Interviewer: The target is the HTH-type transcriptional repressor NicR from Pseudomonas putida.

Target sequence: MSKKTTPSSAPLDNTPYDVTEQVGHLLRKAYQRHTAIFQQQACDPQLTSIQFVTLCALRDHGPSSQAELIKATAVDQATIRGIVERLKARELVQLSPDPGDRRKVIVELTESGAALLDAMIPCARQISELSMGSLNAGERVAILYLLRKMIDSDENAG

Starting minibinder sequence: MSLEERLRKEGKQVLEAYIFIARDQIENLRKKALKKAKKESPEEAFEEYLRRKKEIILRQAEKLKRYLREMGYPEELVDEFYEELKKQ

Folding the sequences together gives this model.
Amino acid sequence: MSKKTTPSSAPLDNTPYDVTEQVGHLLRKAYQRHTAIFQQQACDPQLTSIQFVTLCALRDHGPSSQAELIKATAVDQATIRGIVERLKARELVQLSPDPGDRRKVIVELTESGAALLDAMIPCARQISELSMGSLNAGERVAILYLLRKMIDSDENAG
Amino acid sequence: MSLEERLRKEGKQVLEAYIFIARDQIENLRKKALKKAKKESPEEAFEEYLRRKKEIILRQAEKLKRYLREMGYPEELVDEFYEELKKQ
Repeated sequence: MSKKTTPSSAPLDNTPYDVTEQVGHLLRKAYQRHTAIFQQQACDPQLTSIQFVTLCALRDHGPSSQAELIKATAVDQATIRGIVERLKARELVQLSPDPGDRRKVIVELTESGAALLDAMIPCARQISELSMGSLNAGERVAILYLLRKMIDSDENAG
Repeated sequence: MSLEERLRKEGKQVLEAYIFIARDQIENLRKKALKKAKKESPEEAFEEYLRRKKEIILRQAEKLKRYLREMGYPEELVDEFYEELKKQ
């Protein structure tokens, strides 16, 4: 009856699944915390966090197609279209035809968009600090490293 | 707790984070070196591993130093933690 057993290196398939301990769930809640803090603390109350990221992408990459913005922001095509429409309505970006494909548009920062972006950066820094919450000084360094490592996993495979 | 004691505690937390990062990068380097040793010269793979390991430690020590300076830590404490990381 008594038998020497070898420790398992992996969980058994019949272990209970707890979604609240899963990385996807935790990332969603952490992002929701960040988004809520952004809405409360942004210098411009009309600007959402993803609109701010979109403006940053345009500053960093220059005039961009919607496909390039989707790649930079990780949002779907319907979402980026809505973002671009709202930013255009505020005159923060302007649209022009793509020289290579007239059915596509190129999105570019205006002077007003660039100025708003610059004004928002100090608030964005504070929003990041508040989003980190109770993380200690070392944990704040480590979480950025771990998130970047996770995001870059496919690049390391190639 | 005095300000000096608080800064030392927080700086130690940051130091431990950079040690963790360096060890993780060195482990990935070790795995790549083992693959190279199986395909090519084991001696060259090991020598390159040792060289790049030292480079990783120095790079993380420089990042630690830059980070602590940006956060306003006293230079004596910055130097202490820099040297402690280099000993890893």

Designer: The structures and their effects on binding are all computed, with no experimental test.

Interviewer: What comes of changing the binder's glutamine 13 to aspartate, valine 14 to phenylalanine, tyrosine 18 to leucine and phenylalanine 20 to isoleucine?

Designer: The original residues, all on helix 1, touch target Asn136, Ala137, Val141 and the Tyr145/Leu146 pair, respectively. Predicted binding is greatly reduced. No reliable pose emerges, so I cannot single out a cause.

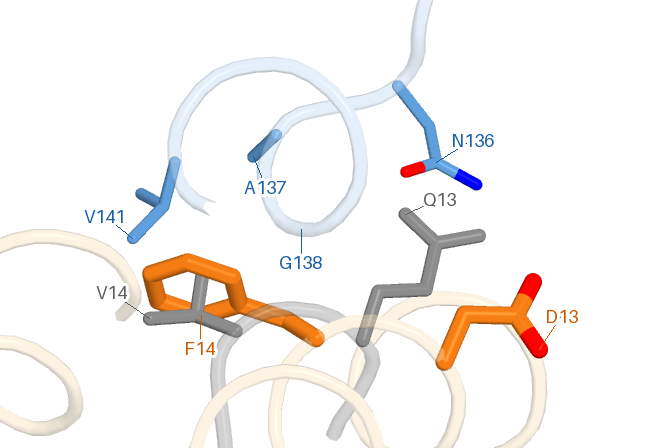
Valine 14 to phenylalanine and glutamine 13 to aspartate, old side chains gray and new orange, with target Asn136, Ala137, Gly138 and Val141 in blue. Each close-up shows one of several predicted models, with close polar atoms joined by dashes; the text goes by what most predictions agree on, which may be fewer bonds.

Interviewer: What about valine 14 to serine, tyrosine 18 to valine and tyrosine 67 to valine?

Designer: Binder Val14 rests on target Ala137, while both tyrosines, one from each helix, meet target Val141. This variant is far inferior by the score, and its placement is uncertain. Smaller side chains may leave that nonpolar patch poorly covered.

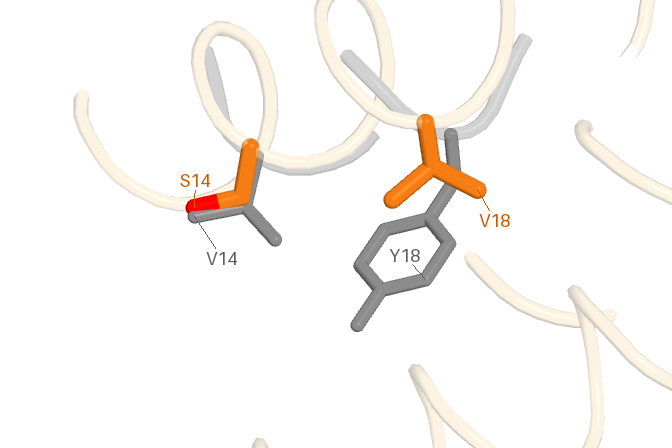
Valine 14 to serine and tyrosine 18 to valine, with the old binder overlaid on the new pose.

Interviewer: And tyrosine 18 to methionine, phenylalanine 20 to isoleucine, isoleucine 21 to tyrosine and aspartate 24 to tryptophan?

Designer: Binder Tyr18 touches target Val141, and the other three surround target Tyr145. The calculation strongly disfavors the set. It yields no dependable pose, perhaps because so much changes around one ring.

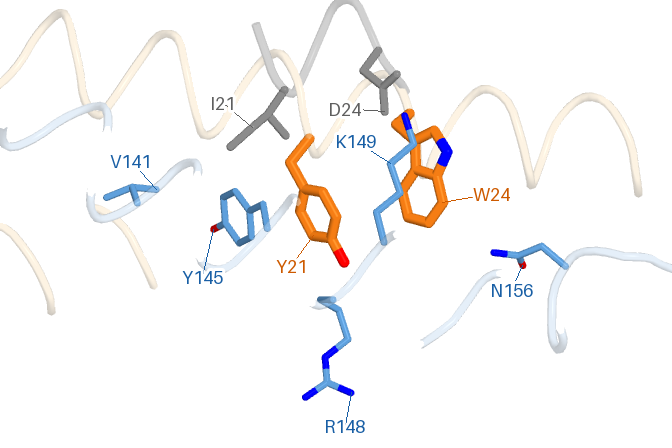
Aspartate 24 to tryptophan and isoleucine 21 to tyrosine, with target Val141, Tyr145 and Lys149.

Interviewer: How do lysine 12 to leucine, phenylalanine 20 to tryptophan, alanine 45 to valine and leucine 64 to phenylalanine fare?

Designer: Of these, only Phe20 steadily touches the target, at Tyr145 and Leu146. The variant is expected to be a much weaker binder. Its docking is unresolved; larger residues at 45 and 64 on helix 2 might disturb the binder's own packing.

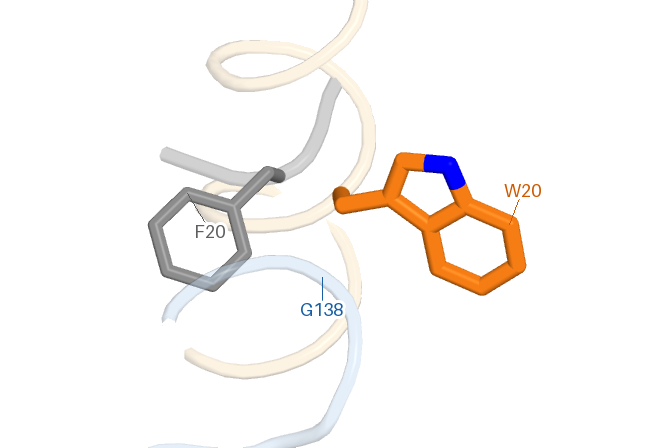
Phenylalanine 20 to tryptophan near target Gly138, with the old binder laid onto the new pose.

Interviewer: What does valine 14 to tyrosine do alone?

Designer: The valine lies against target Ala137. Predicted binding is essentially unchanged, so the starting design remains the current lead. The tyrosine also reaches target Val141, but binder Tyr67 loses its contact there, possibly offsetting the gain.

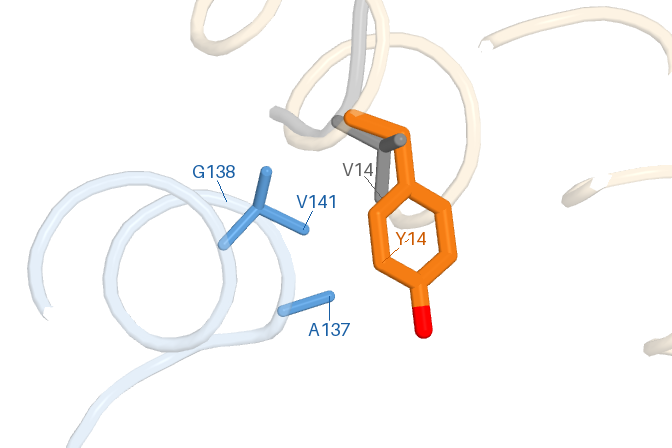
Valine 14 to tyrosine, with target Ala137, Gly138 and Val141.

Interviewer: And alanine 17 to serine, tyrosine 18 to methionine and glutamine 25 to valine?

Designer: Binder Ala17 sits against target Gly138 and Val141; the other two touch target Val141 and Tyr145, respectively. The variant is inferior by the score. Serine hydrogen-bonds to the target's Gly138 backbone, but valine only grazes target Tyr145, and binder Phe20 and Asp24 stop packing on that ring. Those losses probably outweigh the new bond.

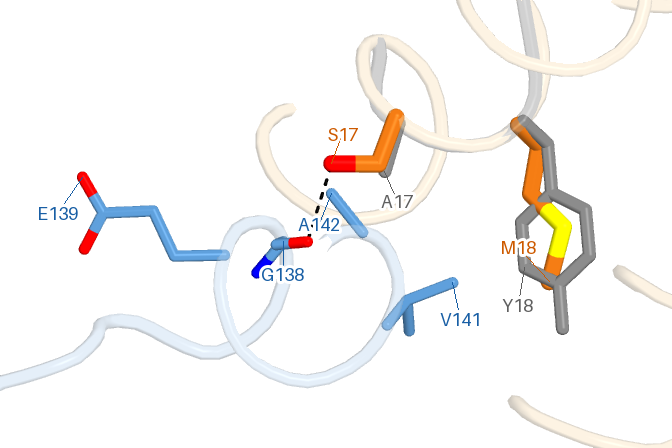
Alanine 17 to serine and tyrosine 18 to methionine, with target Gly138 and Val141.

Interviewer: What about just aspartate 24 to leucine?

Designer: The aspartate packs against target Tyr145, hydrogen-bonds to it and forms a salt bridge with target Lys149. Predicted binding is sharply reduced, and no trustworthy pose remains. Leucine has a similar shape but can make neither polar interaction, suggesting that the carboxylate matters.

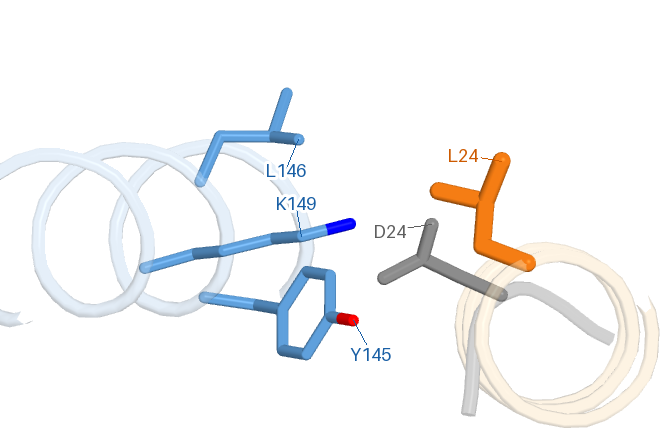
Aspartate 24 to leucine, with target Tyr145, Leu146 and Lys149.

Interviewer: What happens with glutamine 13 to glutamate, phenylalanine 20 to tryptophan and lysine 38 to glutamate?

Designer: The glutamine touches target Asn136, the phenylalanine meets target Tyr145 and Leu146, and the lysine has no steady target contact. This variant is expected to be a stronger binder and becomes the current lead. Binder Glu13 hydrogen-bonds to the target's Ala137 backbone, while binder Glu10 and Val14 gain contacts with target Ala137 and Val141, respectively. Tryptophan keeps the phenylalanine's partners and may cover them better, though no substitution can take sole credit.

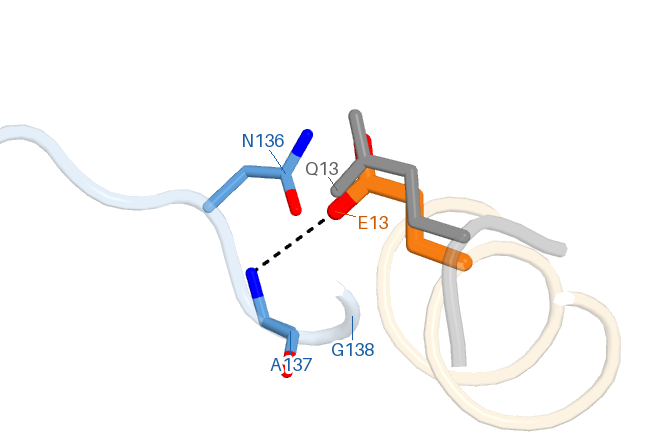
Glutamine 13 to glutamate, with target Asn136, Ala137 and Gly138.

Interviewer: From there, what about alanine 17 to histidine, tyrosine 18 to leucine, tryptophan 20 to asparagine and aspartate 24 to tyrosine?

Designer: These positions line the target helix from Gly138 to Lys149. The combination is heavily disfavored by the calculation, with no convincing pose. Crowding at binder position 17 and loss of the salt bridge are both plausible causes.

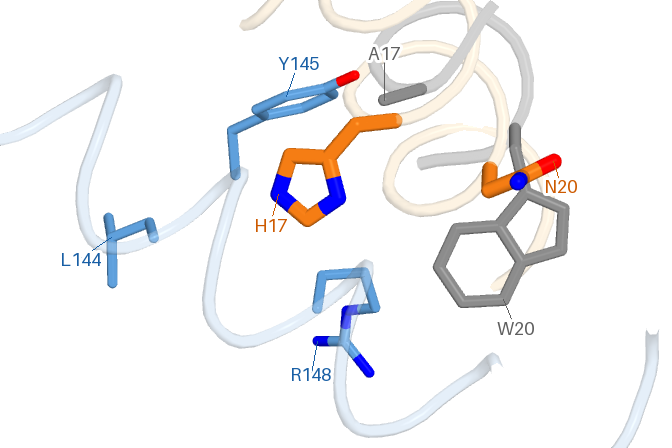
Alanine 17 to histidine and tryptophan 20 to asparagine near target Leu144, Tyr145 and Arg148, with the old binder overlaid on the new pose.

Interviewer: And glutamate 10 to methionine, glutamate 13 to methionine, tyrosine 18 to isoleucine and glutamine 25 to isoleucine?

Designer: In order, the originals touch target Ala137, Asn136, Val141 and Tyr145. Predicted binding is reduced. Binder Ile25 adds a contact with target Gly158, but binder Met10 and Ile18 hardly reach their partners, and Met13 lacks the backbone hydrogen bond. Added hydrophobicity apparently cannot make up for a looser fit.

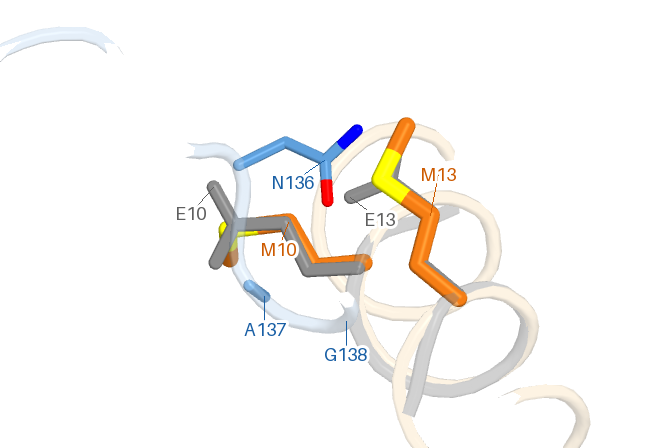
Glutamate 13 to methionine and glutamate 10 to methionine, with target Asn136, Ala137 and Gly138.

Interviewer: How about glutamate 13 to leucine, isoleucine 21 to leucine, asparagine 28 to glutamate and tyrosine 67 to valine?

Designer: On the target, the glutamate bonds to Ala137, the isoleucine meets Tyr145, the asparagine brushes Lys149 and the tyrosine touches Val141. By the score, this variant is greatly inferior. Its pose is too uncertain for contacts to explain why.

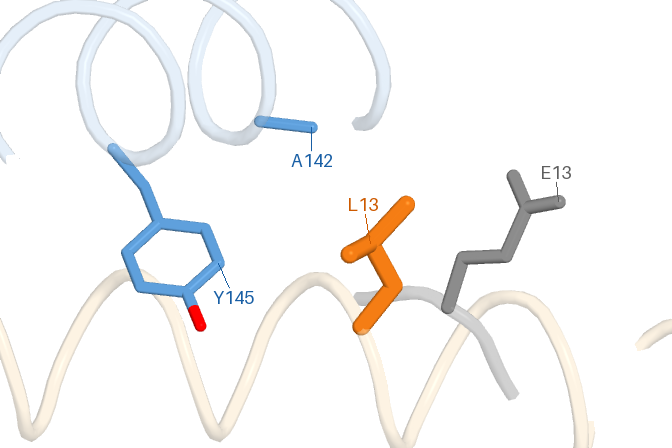
Glutamate 13 to leucine near target Ala142 and Tyr145, with the old binder laid onto the new pose.

Interviewer: What does reverting glutamate 13 to glutamine do?

Designer: The glutamate touches target Asn136 and bonds to the neighboring Ala137 backbone. Predicted binding is slightly improved, making this the current lead. Glutamine keeps both interactions, so a charge seems unnecessary here; the contacts do not explain the small gain.

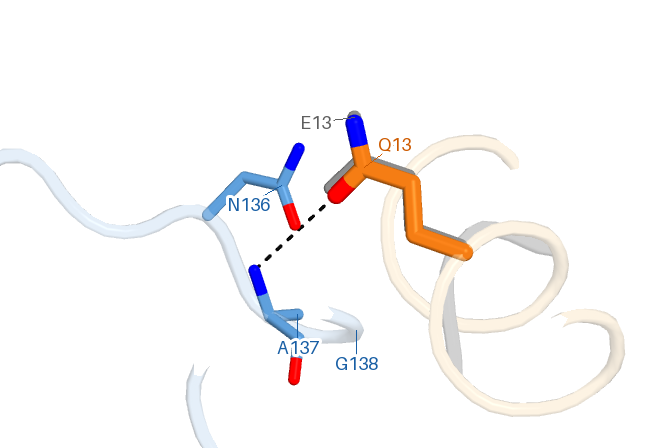
Glutamate 13 to glutamine, with target Asn136, Ala137 and Gly138.

Interviewer: And glutamine 13 to glutamate, serine 41 to aspartate, glutamine 60 to asparagine and tyrosine 67 to arginine?

Designer: Binder Gln13 makes that backbone bond and Tyr67 touches target Val141; the others lack steady target contacts. The calculation slightly disfavors this variant. Arginine forms a salt bridge with target Glu129, but the backbone bond disappears and binder positions 14 and 67 both leave target Val141, which may cost more.

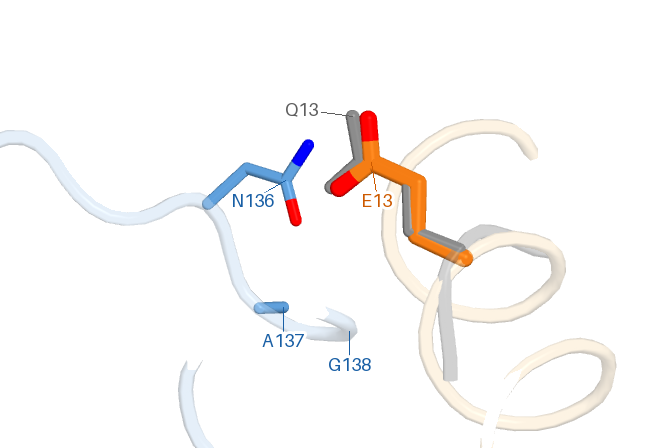
Glutamine 13 to glutamate, beside target Asn136, Ala137 and Gly138.

Interviewer: What about valine 14 to isoleucine, tyrosine 18 to tryptophan, aspartate 24 to glutamate and tyrosine 73 to tryptophan?

Designer: The first two cover target Val141, the aspartate engages target Tyr145 and Lys149, and Tyr73, in a binder loop, grazes target Ala137. The expectation is a weaker binder. Glutamate preserves the hydrogen bond and salt bridge, but binder positions 24 and 25 stop packing against target Tyr145. The longer acid may fit less snugly, though its effect is not isolated.

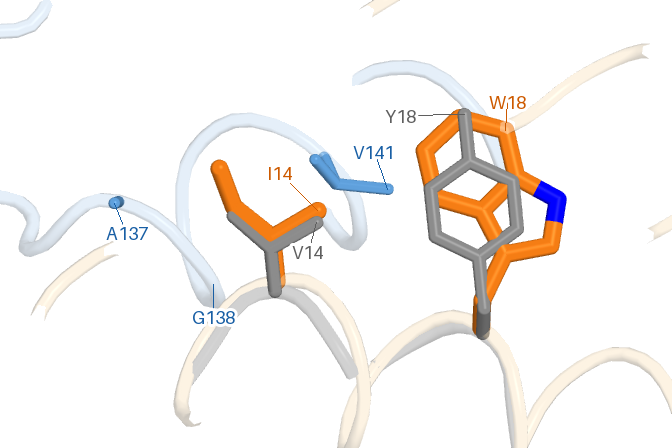
Valine 14 to isoleucine and tyrosine 18 to tryptophan, with target Ala137, Gly138 and Val141.

Interviewer: And tyrosine 67 to methionine by itself?

Designer: The tyrosine reaches target Val141 from helix 2. Predicted binding is about the same, and the current lead stays. Methionine keeps that contact, suggesting a ring is not essential, though binder Glu10 slips off target Ala137.

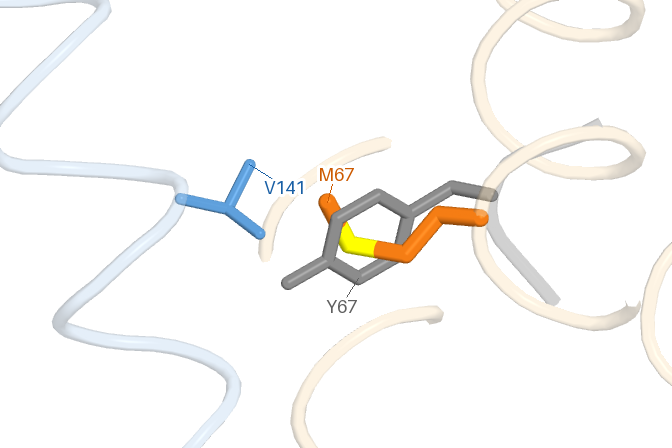
Tyrosine 67 to methionine, with target Val141.

Interviewer: What follows from glutamine 13 to glutamate, proline 42 to alanine, glutamine 60 to asparagine and tyrosine 73 to valine?

Designer: Binder Gln13 engages target Asn136 and Ala137, binder Tyr73 skims the latter, and the two helix 2 residues have no steady target contact. Slightly superior by the score, this becomes the current lead. Glutamate keeps the glutamine's interactions and the other three make no steady ones, so the contacts leave the gain unexplained.

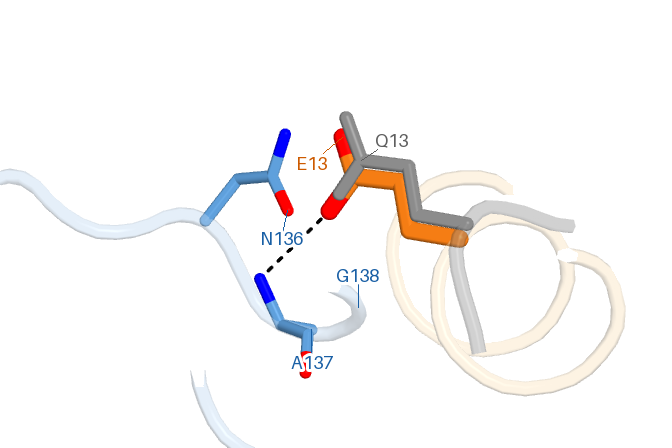
Glutamine 13 to glutamate, near target Asn136, Ala137 and Gly138.

Interviewer: How does asparagine 28 to tryptophan fare?

Designer: This helix 1 asparagine only brushes target Lys149. Predicted binding is effectively unchanged, so the substitution is not kept. Tryptophan reaches target Asn156 and binder Gln25 bonds to target Gly158, while binder Glu10 loses target Ala137. Contacts at a possibly mobile chain end may be worth little.

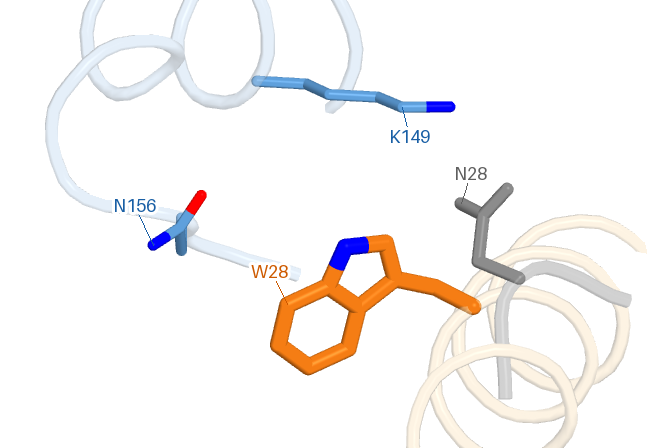
Asparagine 28 to tryptophan, with target Lys149 and Asn156.

Interviewer: And glutamate 13 to glutamine, valine 14 to methionine and arginine 59 to tyrosine?

Designer: The glutamate bonds to target Ala137, the valine spans target Ala137 and Val141, and the arginine has no steady target contact. The calculation disfavors this variant. Binder positions 10, 13 and 14 all lose target Ala137, binder Tyr67 leaves target Val141, and binder Lys63 approaches target Arg148. Lost packing and repulsion between those positive charges could both contribute.

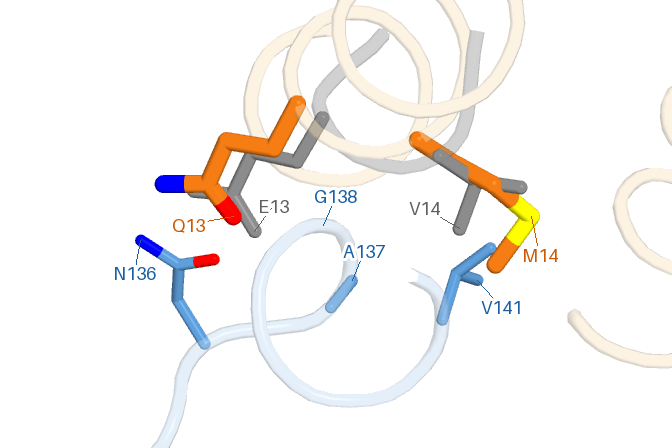
Glutamate 13 to glutamine and valine 14 to methionine, with target Asn136, Ala137 and Val141.

Interviewer: Which design is best overall?

Designer: It carries glutamine 13 to glutamate, phenylalanine 20 to tryptophan, lysine 38 to glutamate, proline 42 to alanine, glutamine 60 to asparagine and tyrosine 73 to valine. Predicted binding is greatly improved over the start, with moderate confidence in the interface.

Final sequence: MSLEERLRKEGKEVLEAYIWIARDQIENLRKKALKKAEKESAEEAFEEYLRRKKEIILRNAEKLKRYLREMGVPEELVDEFYEELKKQ

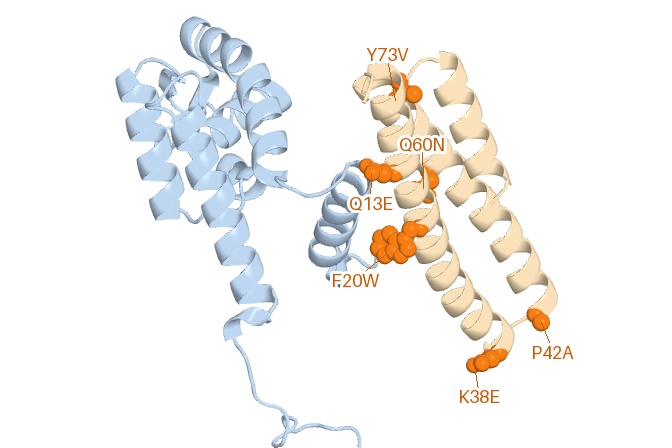
The final complex, with the target pale blue, the binder pale orange and side chains that differ from the start as orange spheres.

Interviewer: What does this target want from a binder?

Designer: The predictions favor a helix lying along target residues 136 to 149. The clearest preference is binder Asp24, pairing with target Tyr145 and Lys149, while binder Trp20, Ile21 and Gln25 pack around the same tyrosine. Target Val141 is covered by the binder's compact Val14 and Ala17, together with Tyr18 and either tyrosine or methionine at 67; tyrosine is also tolerated at 14. Binder position 13 suits glutamine or glutamate, either able to bond to the backbone of target Ala137, where binder Glu10 also packs.

The predictions disfavor losing the carboxylate at 24, shrinking several side chains around target Val141 together, and trading central packing for scattered polar contacts.